Mutations in a minibinder against TsaB

The binder covers a largely helical surface of TsaB, a tRNA threonylcarbamoyladenosine biosynthesis protein. On this surface, glycines and hydrophobic side chains lie beside a charged, polar patch. All structures here are models, and the effects on binding are computed estimates that no experiment has tested.

Target sequence: MSVKILALDTATERCSVALLVGNTVYSRSEIAPRDHTKKVLPMVDEVLKEAGVTLQELDALAFGRGPGSFTGVRIGIGIAQGLAFGADLPMIGISTLAAMAQAAYRLQGLTHVASAIDARMEEVYWGRYVRQEDGSWQAAEAECVIAPALLAQTLTQDDLTQDEQIWATAGTGWDAYPALADLPLQLQTSEVLYPDAQDMAYLAQFELAQGNQVSVEQASPVYLRDTVAWKKLPGRE

Starting binder, 80 residues: NLSENFEKWISWWKETIEEEDDEEDRKELALLVGLIVYKVIKGVKLSEDTKEFVIRMLRENFGDDNEEVEEIIKDIEENQ

Co-folded model of the target and the binder:
Amino acid sequence: MSVKILALDTATERCSVALLVGNTVYSRSEIAPRDHTKKVLPMVDEVLKEAGVTLQELDALAFGRGPGSFTGVRIGIGIAQGLAFGADLPMIGISTLAAMAQAAYRLQGLTHVASAIDARMEEVYWGRYVRQEDGSWQAAEAECVIAPALLAQTLTQDDLTQDEQIWATAGTGWDAYPALADLPLQLQTSEVLYPDAQDMAYLAQFELAQGNQVSVEQASPVYLRDTVAWKKLPGRE
Amino acid sequence: NLSENFEKWISWWKETIEEEDDEEDRKELALLVGLIVYKVIKGVKLSEDTKEFVIRMLRENFGDDNEEVEEIIKDIEENQ
């Protein structure tokens, strides 16, 4: 009947869970630097109880697949995999950078968003997103991890000649690296600092409609820094 | 079968935990596996070897004086 998507995210400082039932959202969030595991599972119980929905009734389980905190992304995927195994659910990985773009629209009506997460070590996780007429989002370029000083070199000729387009800033990278304000882009400030599961649930409905869900064994994070391999579950071909 | 897939998932996490060098991160991962067994995946029958691994992992990373972890272990022993 109505689509039912549970989303969770622990990839950054915000720990969040959201349940989308048709057009209704039930959500919980908390800023928590640690103990995400202790916080997320009770939040799942609470949103399911509030909606009167069982885990088995869901159509898909969405998760923040990163980029973000290395351990935080692993925790989120692990919780999502455990729930999906328990309820035999397909999974949908959602970009944290894209989720912040949707948050900027939800809070402020912004449709062109430059997401930057402080990746530590003088780098940001970077991605820009443009909202489409159907409410979906399109990446303006591939997501990357990059030093702020090098980011201007990644801008396309269209960016440099379309200087009237204003990009909303989202994420912790903008305050962490003031040099980003010197990019040859027109910028405006958004209220968005962290991704939120409610925006991931929103984005996941587009992925589900397109058949982009994956099995639990196929779910994987995106680690833009290439320092630790994520091993997929046994049984993959 | 669901039980076999869940045991593969636990085995995969065993490797992940063993490869983690940071003590606090290892504790967080161990708690994750234990809480999922405790809170979410009731009704999936675990082999005795897998159950023993989860309990050992929790105790090795948290000791036997963490009240919350011991409650998780007790429930795993009684509900599996």

From binder helix 1, Trp9 and Trp13 lie over target Gly78, whose lack of a side chain lets large rings approach the backbone. Binder helix 2 sets Leu32 and Ile36 against target Ile79, while binder Glu20, Asp25 and Glu68 pair with target Arg74, Arg34 and Lys38, respectively. Each variant is compared with the baseline, the best design so far.

Variant 1. The K8I, E19Q, L31E variant is built from the starting design and is predicted to be the weaker binder. Binder Leu31 originally rests against target Lys38, while the other two positions make no stable contact. Glutamate could pair with that lysine but sacrifices a nonpolar contact. The variant cannot be placed reliably on the target, and no single mutation can be blamed.

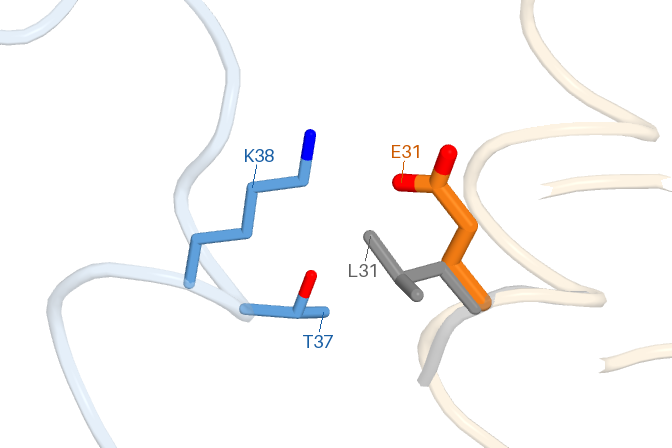
L31E beside target Thr37 and Lys38, with the old side chain in gray, the new one in orange and target residues in blue. Here and below, any dashes link polar atoms that lie close in one sampled model; a bond that most other predictions lack is treated as absent in the text.

Variant 2. If E15Q, L29F and I36E are made, the binder is expected to bind worse. In the baseline, binder Leu29 touches target Arg74, and binder Ile36 covers target Ile79 and Gly82. Burying a charge on that nonpolar patch is a plausible cost, though the mutations come together and the new binding geometry is uncertain.

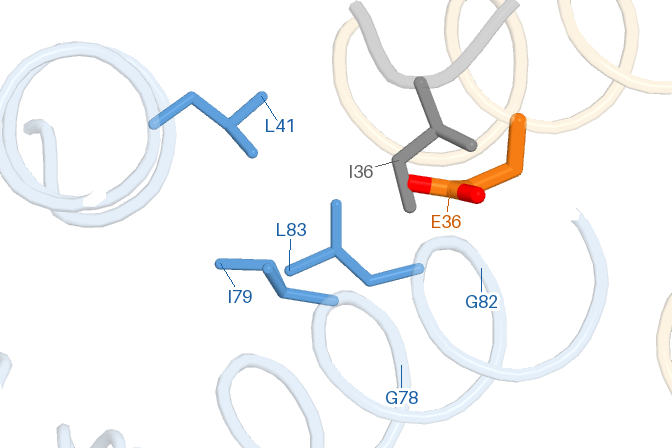
I36E with target Leu41, Ile79, Gly82 and Leu83.

Variant 3. If W13Q, L29D and L35F are introduced, binding is predicted to weaken. Binder Trp13 and Leu29 both originally lean on target Arg74, and binder Leu35 on target Thr37. Polar replacements may uncover the arginine's aliphatic stem, or phenylalanine may crowd its site, but no dependable model of the complex separates these possibilities.

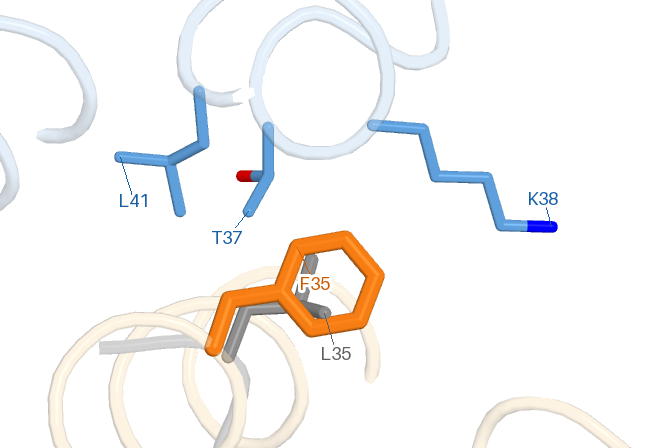
L35F with target Thr37, Lys38 and Leu41.

Variant 4. In the presence of W9Y, modeled binding appears diminished. Binder Trp9 spans target Gly78, Gln81 and Phe85 and hydrogen-bonds to the glutamine. With tyrosine, the binder has no well-defined placement, suggesting that the smaller ring cannot replace those contacts in this sequence background.

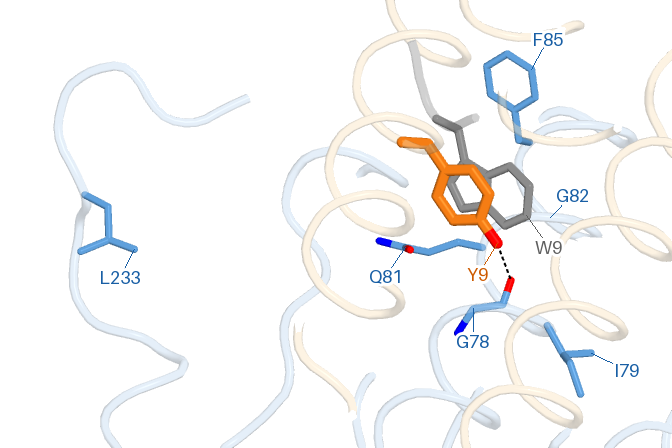
W9Y with target Gly78, Gln81, Gly82 and Phe85.

Variant 5. For this binder, E24L is predicted to hinder binding. Binder Glu24, on helix 2, only grazes target Arg34, and the leucine variant has no trustworthy bound geometry. A long-range charge attraction may be lost, but so marginal a contact explains little.

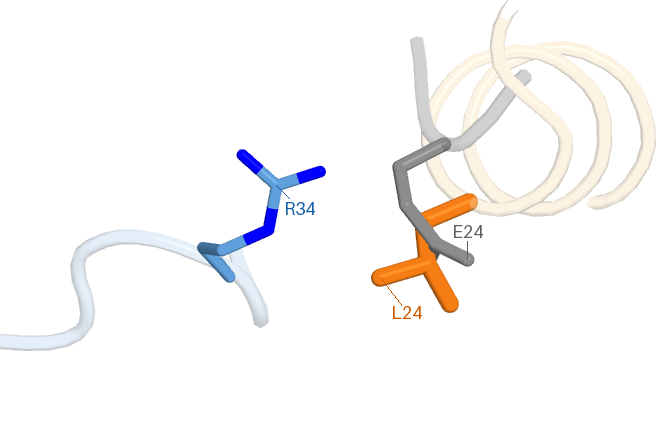
E24L with target Arg34.

Variant 6. The I36L variant, built from the unchanged baseline, is the weaker binder by computation. Binder Ile36 fits against target Ile79 and Gly82, whereas leucine leaves the docking uncertain. The two residues are alike in size and hydrophobicity, so their different branching may be responsible.

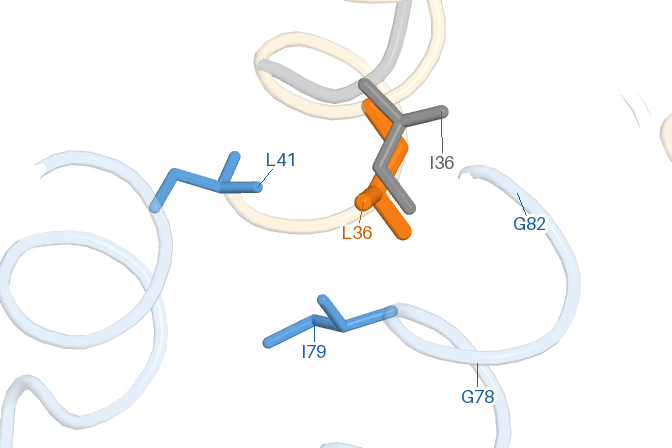
I36L laid onto the earlier design's pose, with target Leu41, Gly78, Ile79 and Gly82.

Variant 7. If K8M is made, the binder is expected to bind worse. Binder Lys8, on helix 1, has no persistent partner on the target, and the methionine variant cannot be positioned with confidence. The contacts do not explain the loss. The starting design remains the baseline.

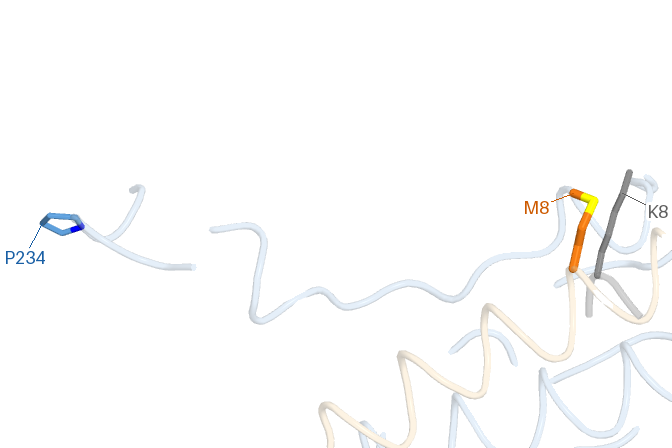
K8M with target Pro234.

Variant 8. If F6I is introduced, predicted binding improves greatly. Binder Phe6, on helix 1, only brushes target Phe85, and isoleucine makes no lasting contact. Elsewhere, binder Leu35 gains a contact with target Lys38. These changes hardly account for so large a gain, which might instead reflect better packing among the binder's own helices. F6I enters the baseline.

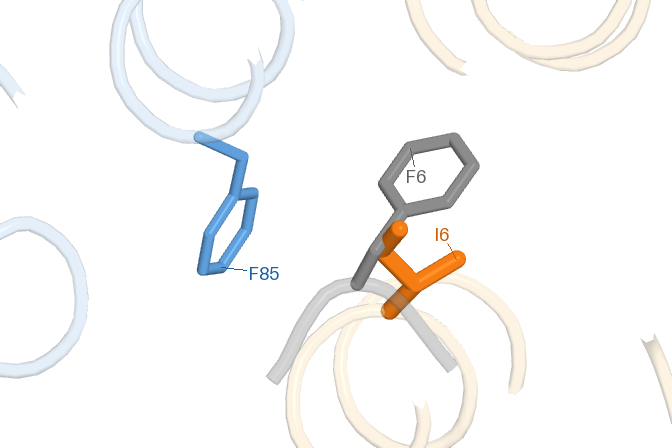
F6I with target Phe85.

Variant 9. With W9Y on the new baseline, computed binding appears sharply diminished. The contacts of binder Trp9 with target Gly78, Gln81 and Phe85 again give way to an unresolved complex. F6I alone evidently does not make tyrosine an adequate substitute.

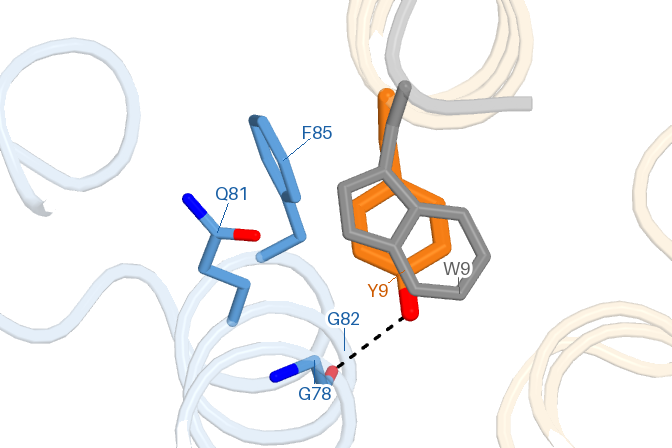
W9Y with target Gly78, Gln81, Gly82 and Phe85.

Variant 10. For this binder, L32M is predicted to help binding. On binder helix 2, methionine meets the same target residues as leucine: Ile75, Gly78 and Ile79. Its flexible, unbranched chain may let the helix settle better, since binder Leu29 gains contacts with target Arg74 and Ile75, and binder Glu28 with target Thr37. A few others lapse, including that of binder Leu35 with target Lys38. L32M is carried forward.

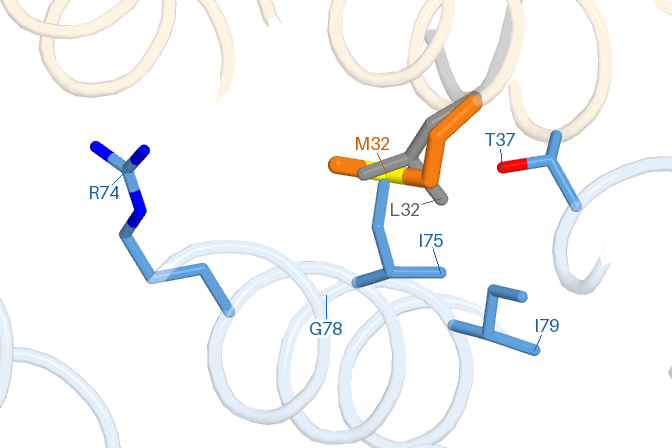
L32M with target Thr37, Arg74, Ile75, Gly78 and Ile79.

Variant 11. The W9Y, W12L, V40L variant is built from that baseline and is predicted to be the stronger binder. Binder Tyr9 hydrogen-bonds to the backbone of target Gly78, replacing tryptophan's bond to Gln81, and also covers target Gly82. Binder Leu12 reaches target Pro234, where Trp12 had no regular contact. Binder Leu40 meets target Gly86 instead of valine's partners, Leu41 and Leu83. The whole binder shifts: its Asn5 gains a hydrogen bond to the backbone of target Phe85, while its Glu28 loses those to target Thr37. Since W9Y alone is unfavorable, the accompanying mutations may allow a placement that suits tyrosine. All three join the baseline, with their separate contributions unknown.

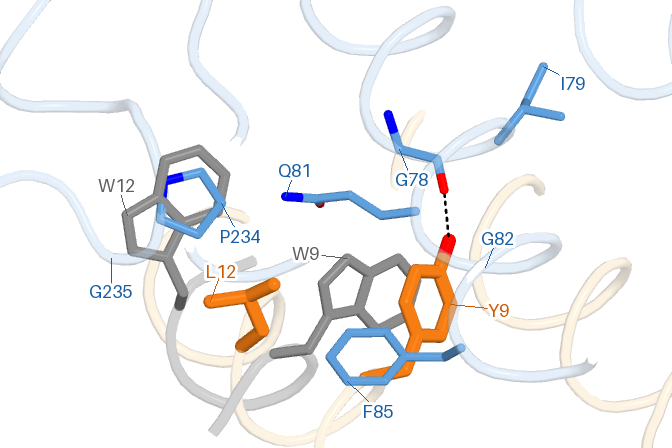
W9Y and W12L with target Gly78, Gln81, Gly82, Phe85 and Pro234.

Variant 12. If I36T is made, the binder is expected to bind about equally well. Binder Thr36 keeps the contact with target Gly82 but gives up Leu41 and Ile79. Threonine shares the beta branching of isoleucine, which leucine lacks, so shape may matter more than bulk here, although I36L was tried in a different background. The baseline keeps Ile36.

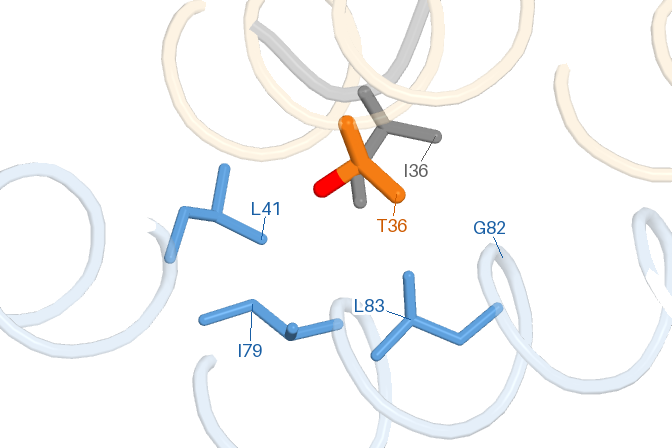
I36T with target Leu41, Ile79, Gly82 and Leu83.

Variant 13. If K39L is introduced, predicted binding weakens greatly. Binder Lys39, on helix 2, forms a salt bridge with target Asp45 and lies against target Leu83. Leucine only skims target Leu41 and Leu83, so it probably forfeits the charge pair with little nonpolar contact in return.

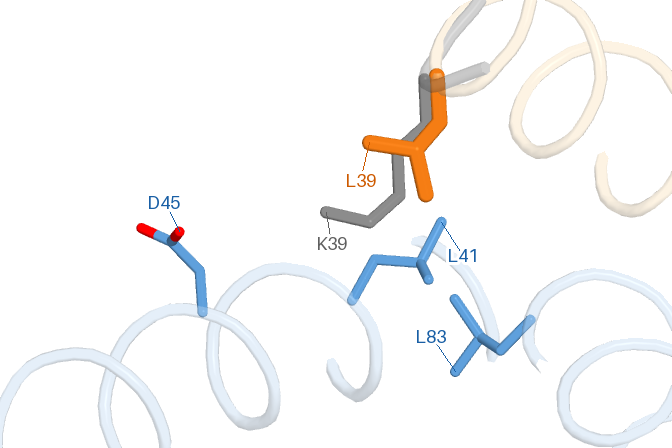
K39L with target Leu41, Asp45 and Leu83.

Variant 14. In the presence of K39H, modeled binding appears diminished. Binder His39 touches target Leu41 and replaces the salt bridge to target Asp45 with a hydrogen bond. Shorter than lysine and mostly neutral, histidine seems to preserve part of the polar interaction, consistent with a smaller loss than leucine causes.

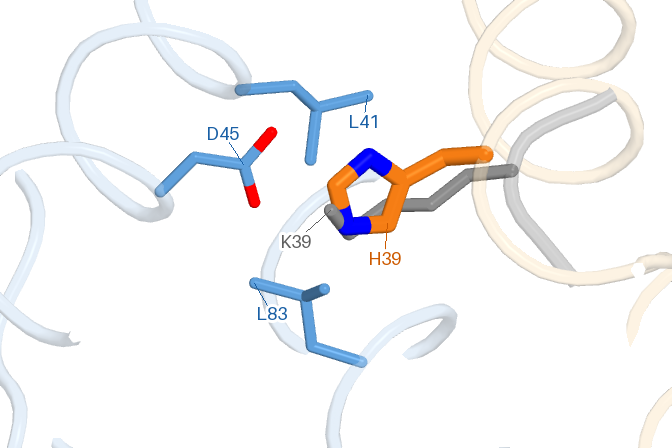
K39H with target Leu41, Asp45 and Leu83.

Variant 15. For this binder, Y9W, E20V and L29T together are predicted to hinder binding. Binder Trp9 retains the hydrogen bond to the backbone of target Gly78. However, Val20 in the binder's loop cannot keep glutamate's salt bridge to target Arg74, and binder Thr29 scarcely reaches target Ile75, where leucine engaged both Arg74 and Ile75. The thinner contact around the arginine is a plausible cause, though no mutation is isolated.

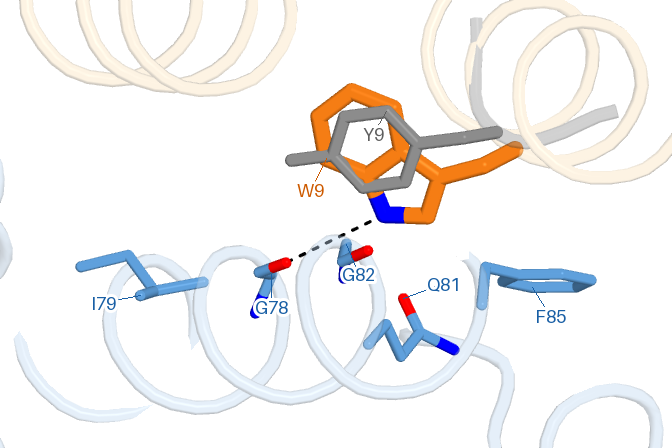
Y9W with target Gly78, Gln81, Gly82 and Phe85.

Variant 16. The K39H, K42G, D64F variant, built from the same baseline, is computed to be a far weaker binder. The salt bridge to target Asp45 is gone, and binder His39 makes only glancing contact there. Binder loop positions 42 and 64 have no sustained target contact before or after. The loss exceeds that of K39H alone, so the loop mutations may act indirectly, perhaps by changing the binder's shape or flexibility.

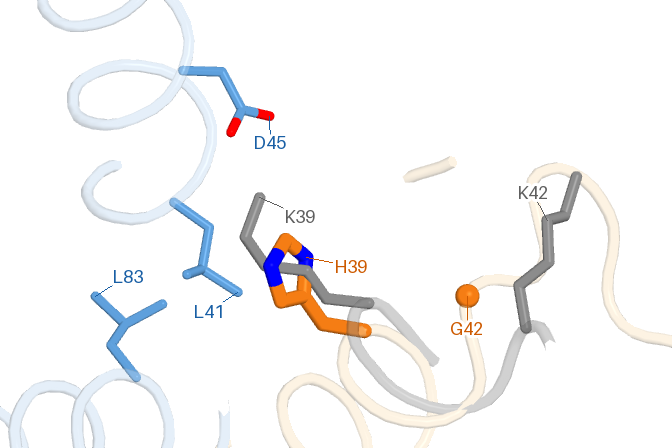
K39H and K42G with target Leu41, Asp45 and Leu83.

The best design overall is variant 11, which carries F6I, W9Y, W12L, L32M and V40L. Its interface is modeled with confidence, and it is predicted to bind far better than the starting design.

Final binder: NLSENIEKYISLWKETIEEEDDEEDRKELALMVGLIVYKLIKGVKLSEDTKEFVIRMLRENFGDDNEEVEEIIKDIEENQ

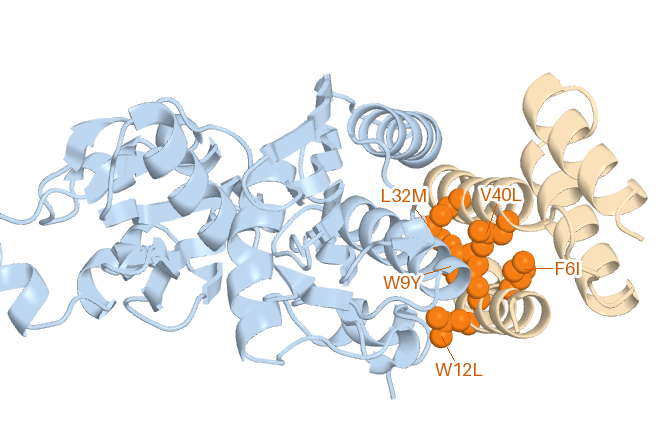
The whole final complex, with the target in pale blue, the binder in pale orange and the side chains that differ from the start as orange spheres.

Against this surface, the predictions favor two helices that cover the target's Gly78, Gly82 and Gly86 with aromatic and aliphatic side chains. On binder helix 1, this means keeping Trp13 and an aromatic ring at position 9, with tyrosine favored only in the company of Leu12 and Leu40. Isoleucine is preferred to phenylalanine at binder position 6, despite lying off the interface. On binder helix 2, the models favor flexible methionine at 32 and a beta-branched residue at 36, with leucines retained at 29, 31 and 35.

Around this core, the predictions favor complementary charges, most clearly binder Lys39 opposite target Asp45. Acidic residues at binder positions 20, 25, 28 and 68 also face the target's Arg34, Lys38 and Arg74. The models argue against replacing binder Lys39, introducing W9Y alone, or assuming that peripheral charged residues can freely become hydrophobic. More tentatively, since the evidence comes from combined mutations, they disfavor acidic side chains at binder positions 29, 31 and 36.